# Design review: a helical minibinder for a bacterial DNA repair methyltransferase

The target is a bacterial methylated-DNA--protein-cysteine methyltransferase, a protein that repairs DNA by moving a methyl group from a damaged base onto one of its own cysteines.

Target sequence: MFYTILNDLPVGSLLLAGDADGLRHLLFQKPDSLAIPDRWEPATHQLKESVRQVKAYFSGRLRKFELLLKPEGTPFQLRVWKALQEIPWGATASYGEIAAAIGQPTASRAVGMANGRNPIAIIIPCHRIVGSSGHLVGFGGGLPIKRTLLELEGSLASGNQRVTCPE

Starting binder, 76 residues: MSLEEKAKEVLDDLIEEFKDEIDEEDKEFLRRVFEEVKKEIEEQADSLSEEELEEAVFMQFYHQLMQFMIWKELQQ

The site on the target includes a helical stretch from Arg109 to Arg117, a glycine-rich loop around Phe139, and a strand and loop spanning His25 to Trp40. The binder meets it mainly through its third helix. All structures and outcomes here are computed predictions, not laboratory measurements. Each trial modifies the best design so far, called the template.

## 1. F29L and E52D

F29L and E52D, placed in the starting design, leave predicted binding about where it was. In the binder's second helix, position 29 trades target Pro31 for Asp32. In the third, the shorter Asp52 still touches target His135 but loses the hydrogen bond to Ser133, which appears dispensable. Neither substitution is kept.

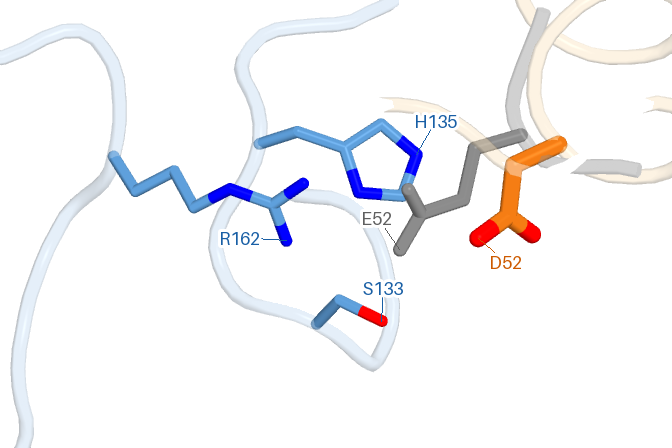
E52D beside target Ser133, His135 and Arg162, with the old side chain gray, the new one orange and target residues blue. Here and below, any dashes link polar atoms that lie close in one sampled model; only those that persist from model to model count as bonds in the text.

## 2. M59F and H63D

If M59F and H63D are made, binding is expected to be better. Binder Met59 touches only target Gly112, whereas the broader Phe59 also covers Arg109, Met113 and Val137. Binder Asp63 keeps histidine's hydrogen bond to the target's Phe139 backbone but gives up those to Gly112 and Gly138. Binder Glu40 also gains a salt bridge to target Arg147. Wider packing may outweigh the lost bonds, though neither substitution is tested alone. Both enter the template.

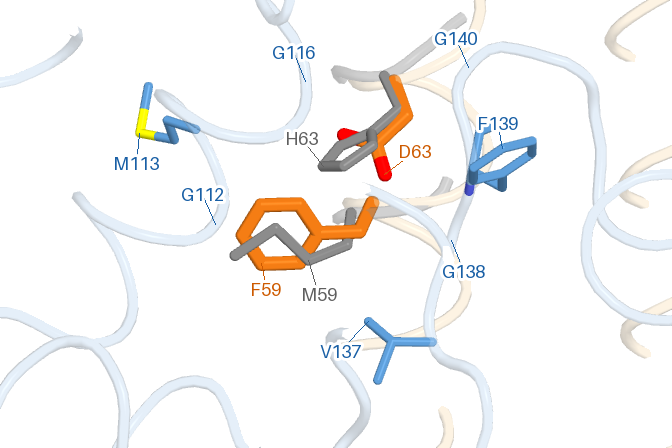
M59F and H63D among target Gly112, Met113, Val137 and Phe139.

## 3. S47K and F68M

According to the prediction, the S47K and F68M variant binds much like the template. Binder position 47 bonds to target Arg162 through its backbone, which lysine supplies equally well. Met68 loses phenylalanine's contact with target Pro31 and Leu34, suggesting that this packing adds little. The template stands.

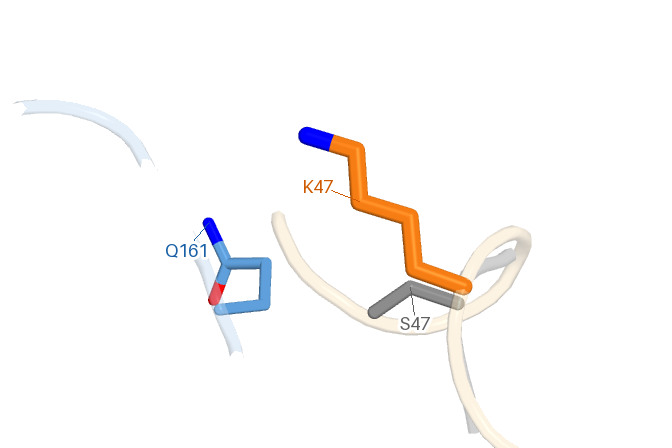
S47K near target Gln161.

## 4. E55H and Q60K

Introducing E55H and Q60K sharply decreases predicted affinity. In the template, Glu55 hydrogen-bonds to target His135, while Gln60 bonds to the target's Val137 backbone and rests against Leu143. The variant cannot be placed reliably, so its contacts are unknown. A lysine charge beside a nonpolar residue may be costly, but the two effects cannot be separated. Both substitutions are dropped.

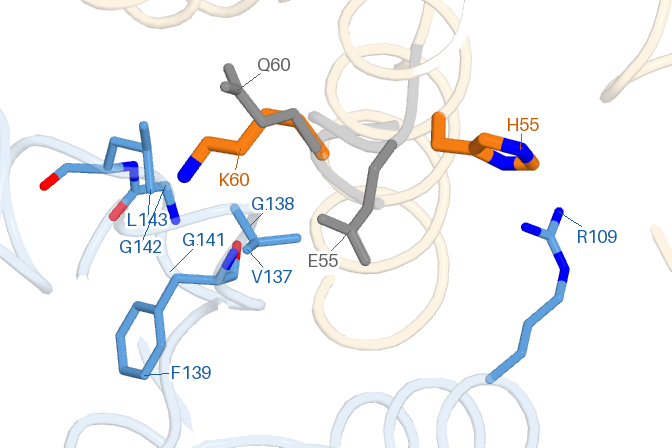
E55H and Q60K laid onto the template's pose, near target Arg109, Val137, Phe139 and Leu143.

## 5. I70F and L74I

I70F and L74I, late in the third helix, produce no clear shift in modelled binding. Phe70 retains target Leu27 and Arg117 and reaches Asn118 and Pro119. Ile74 exchanges target His25 for Pro37 while holding Trp40 and its backbone bond to Arg39. Losses at binder Gln60 and Phe68 may offset the ring's added reach. The template is unchanged.

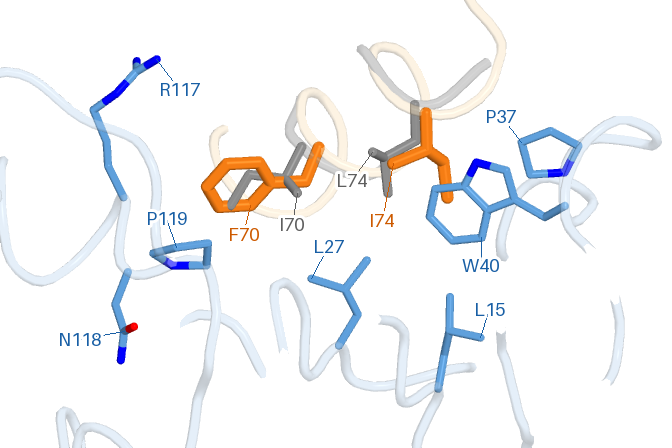
I70F and L74I with target Leu27, Pro37, Trp40, Arg117 and Pro119.

## 6. E55Y

With E55Y, binding is predicted to be comparable. Tyrosine gives up glutamate's hydrogen bond to target His135 for one to the Ser108 backbone, and lies against Arg109 as well as Val137. This looks like an even exchange, so the position seems not to need a negative charge. Glu55 stays.

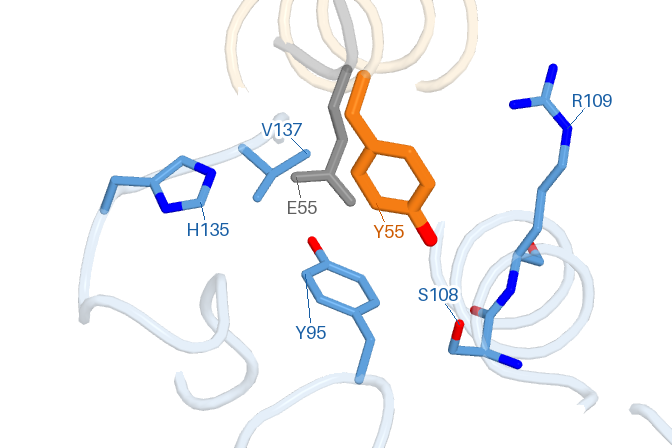
E55Y among target Ser108, Arg109, His135 and Val137.

## 7. W71L

The W71L variant is computed to bind about as well as the template. Binder Trp71 touches target Leu15, Leu27, Lys30 and Pro31 and hydrogen-bonds to the Phe28 backbone, whereas leucine reaches only Leu27 and Leu34. New contacts elsewhere, including a salt bridge from binder Glu17 to target Arg109, may compensate for the smaller side chain. Trp71 is retained.

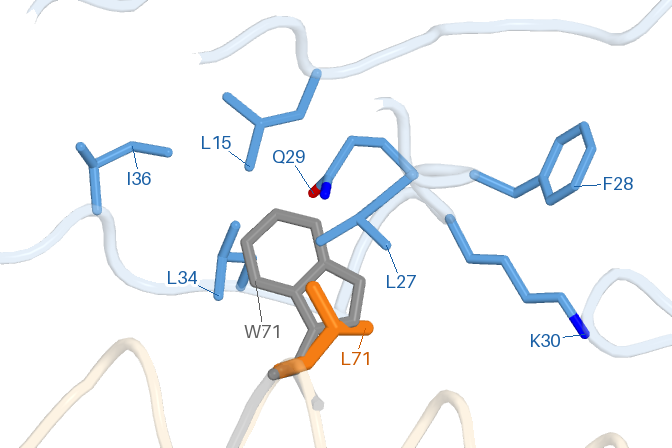
W71L beside target Leu15, Leu27, Phe28 and Leu34.

## 8. Q67H

Introducing Q67H increases the binder's predicted affinity. Gln67, in the third helix, touches only target Gly140. Histidine keeps that contact, settles against Leu27 and Phe28, and hydrogen-bonds to the Phe28 backbone. Its flat, polar ring probably suits this spot by offering both packing and a hydrogen bond between the target's strand and glycine-rich loop. His67 joins the template.

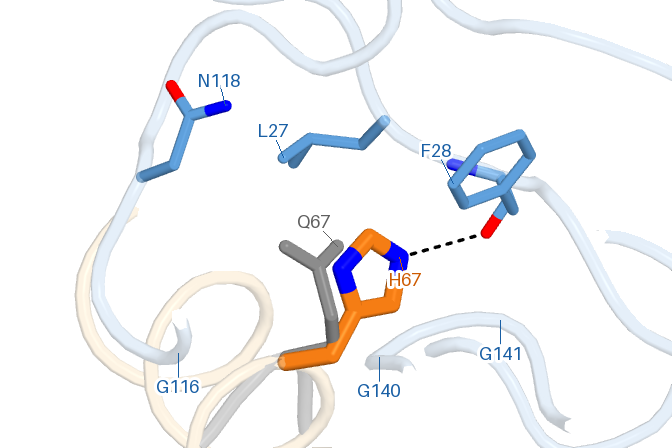
Q67H with target Leu27, Phe28 and Gly140.

## 9. F59W

F59W, placed in the new template, leaves computed binding essentially unmoved. Tryptophan covers target Gly112, Met113 and Val137, as phenylalanine does, and adds Arg109, which Phe59 no longer touches in this template. The smaller ring apparently covers the useful surface already, and Phe59 stays.

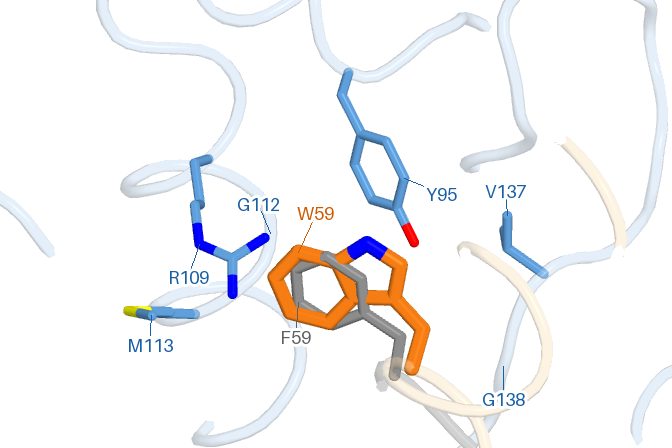
F59W against target Arg109, Gly112, Met113 and Val137.

## 10. D63T and W71I

If D63T and W71I are made, binding is expected to be far poorer. Thr63 remains against the target's glycine-rich loop but lacks the bond to the Phe139 backbone. Ile71 keeps only target Leu34, losing tryptophan's broad packing and its bond to the Phe28 backbone. The earlier tolerance of Leu71 casts suspicion on Thr63, but isoleucine branches differently and the template has since changed, so either substitution could be responsible. Neither is kept.

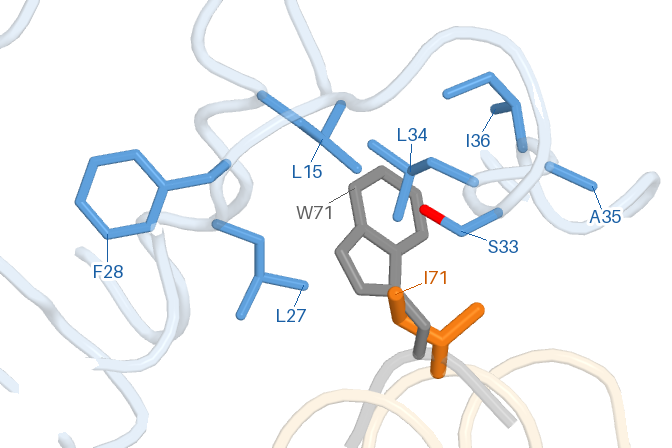
W71I among target Leu15, Leu27, Phe28, Leu34 and Ile36.

## 11. S47I and Y62I

According to the prediction, the S47I and Y62I variant binds far worse than the template. Ile47 keeps its backbone bond to target Arg162 and adds contact with Gln161, while Ile62, like tyrosine, touches target Met113. These local contacts do not explain the drop. Elsewhere, binder Phe59 loses target Met113 and binder Glu40 loses target Arg147, which may reflect a shift in how the helices sit. The pair is discarded.

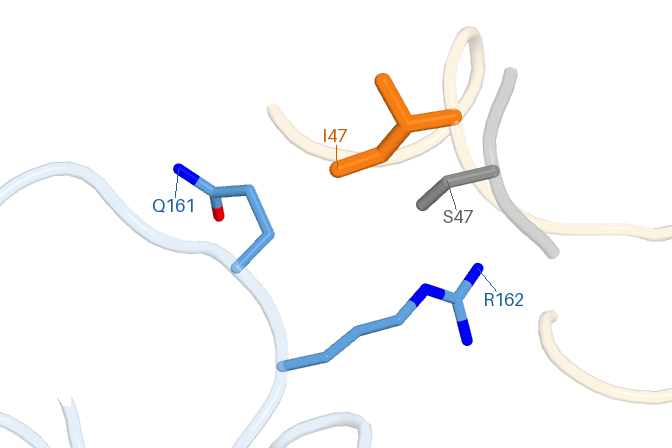
S47I near target Gln161 and Arg162.

## 12. L48P and E55F

Introducing L48P and E55F greatly lowers modelled affinity. In the template, both Glu55 and the loop residue Leu48 contact target His135. The variant has no dependable docked structure. Since aromatic tyrosine is tolerated at position 55, proline's constraint on the loop is the likelier cause, although phenylalanine also lacks tyrosine's hydrogen-bonding hydroxyl. The template stands.

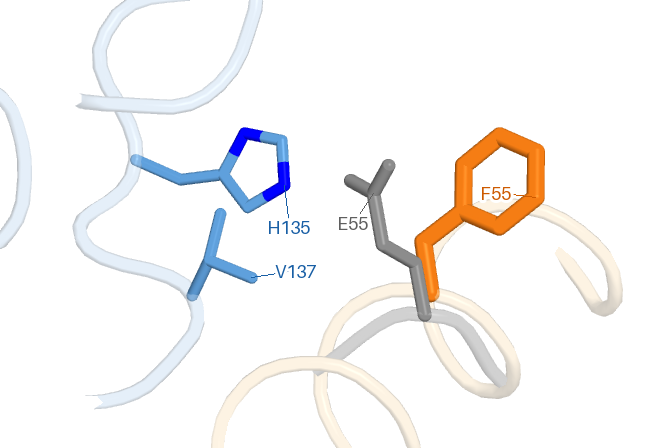
E55F laid onto the template's pose, beside target His135 and Val137.

## 13. E73D

E73D, near the binder's C-terminus, leaves predicted binding roughly where it was. Glu73 forms a salt bridge with target Arg117, while the shorter aspartate makes no lasting contact with the target. The bridge seems to contribute little. The substitution is not carried forward.

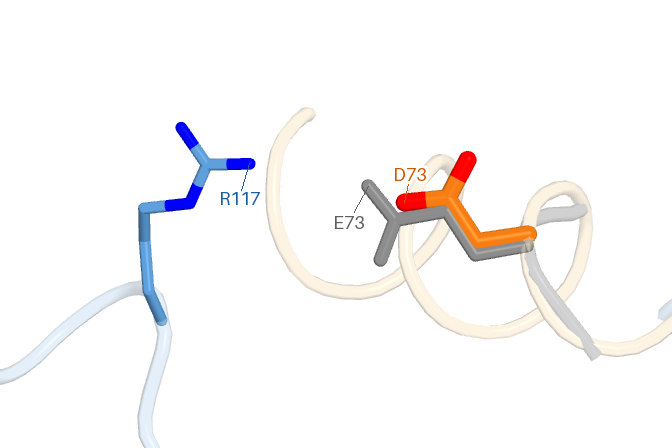
E73D near target Arg117.

## 14. E73K

If E73K is made, binding is expected to be comparable. Reversing the charge removes this position's bridge to target Arg117, but the arginine pairs with binder Glu21 and hydrogen-bonds to binder Tyr62 instead. These alternative partners may cushion the change. The template keeps Glu73.

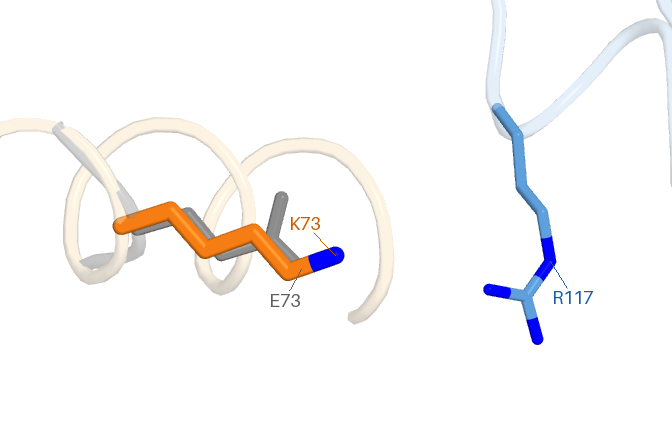
E73K near target Arg117.

## 15. E36L and H67A

The E36L and H67A variant is predicted to bind worse than the template. Glu36, in the second helix, only grazes the target, and leucine finds no stable contact there. Ala67 retains target Gly140 but loses Leu27 and Phe28, including the backbone hydrogen bond, and binder Trp71 also loses its bond to target Phe28. Removing histidine is the probable cause, in line with trial 8, though E36L may contribute. Both are dropped.

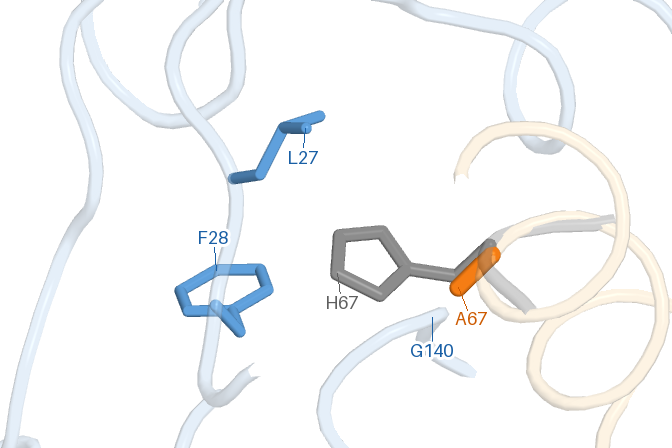
H67A with target Leu27, Phe28 and Gly140.

## 16. F59H

Introducing F59H leaves computed affinity about unchanged. Histidine holds target Gly112 and Val137 and exchanges Met113 for Tyr95. Taken with F59W, this suggests that flat rings of differing size and polarity can serve here. Phe59 remains.

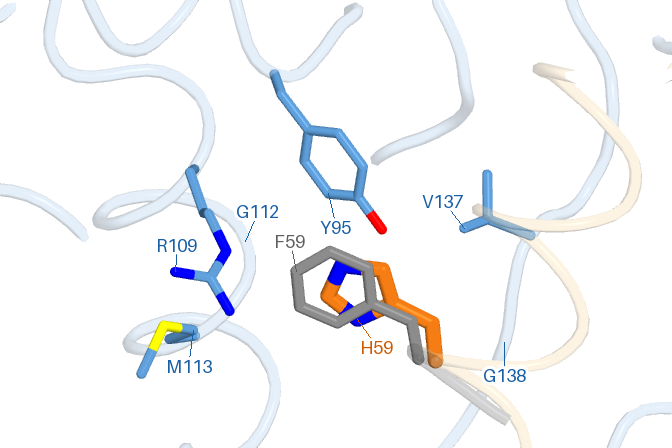
F59H among target Tyr95, Gly112, Met113 and Val137.

## The final design

The best design is the template from trial 8, carrying M59F, H63D and Q67H. It is predicted to bind far better than the starting design, and its interface is modelled with confidence.

Final sequence: MSLEEKAKEVLDDLIEEFKDEIDEEDKEFLRRVFEEVKKEIEEQADSLSEEELEEAVFFQFYDQLMHFMIWKELQQ

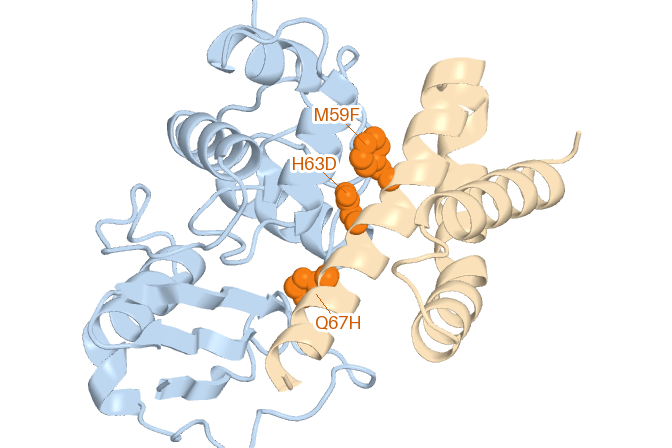
The whole final complex, with the target pale blue, the binder pale orange and the side chains changed by M59F, H63D and Q67H as orange spheres.

## What this target wants from a binder

The predictions favor a helix that combines ring packing with hydrogen bonds to the target's backbone. The clearest case is binder His67, set against target Leu27 and Phe28. Binder Phe59, over target Gly112, Met113 and Val137, is favored jointly with Asp63, which bonds to the target's Phe139 backbone. Tryptophan or histidine does about as well at position 59.

Binder positions 70, 71 and 74 supply nonpolar packing with some freedom of shape. Position 55 accepts glutamate or tyrosine, both able to hydrogen-bond, and position 73 needs no salt bridge.

The predictions disfavor variants carrying proline at binder position 48, lysine at 60, isoleucine at 62, threonine at 63 or alanine at 67. Each is tried only with a second substitution, so those combinations are what to avoid, and the individual residues remain suspects.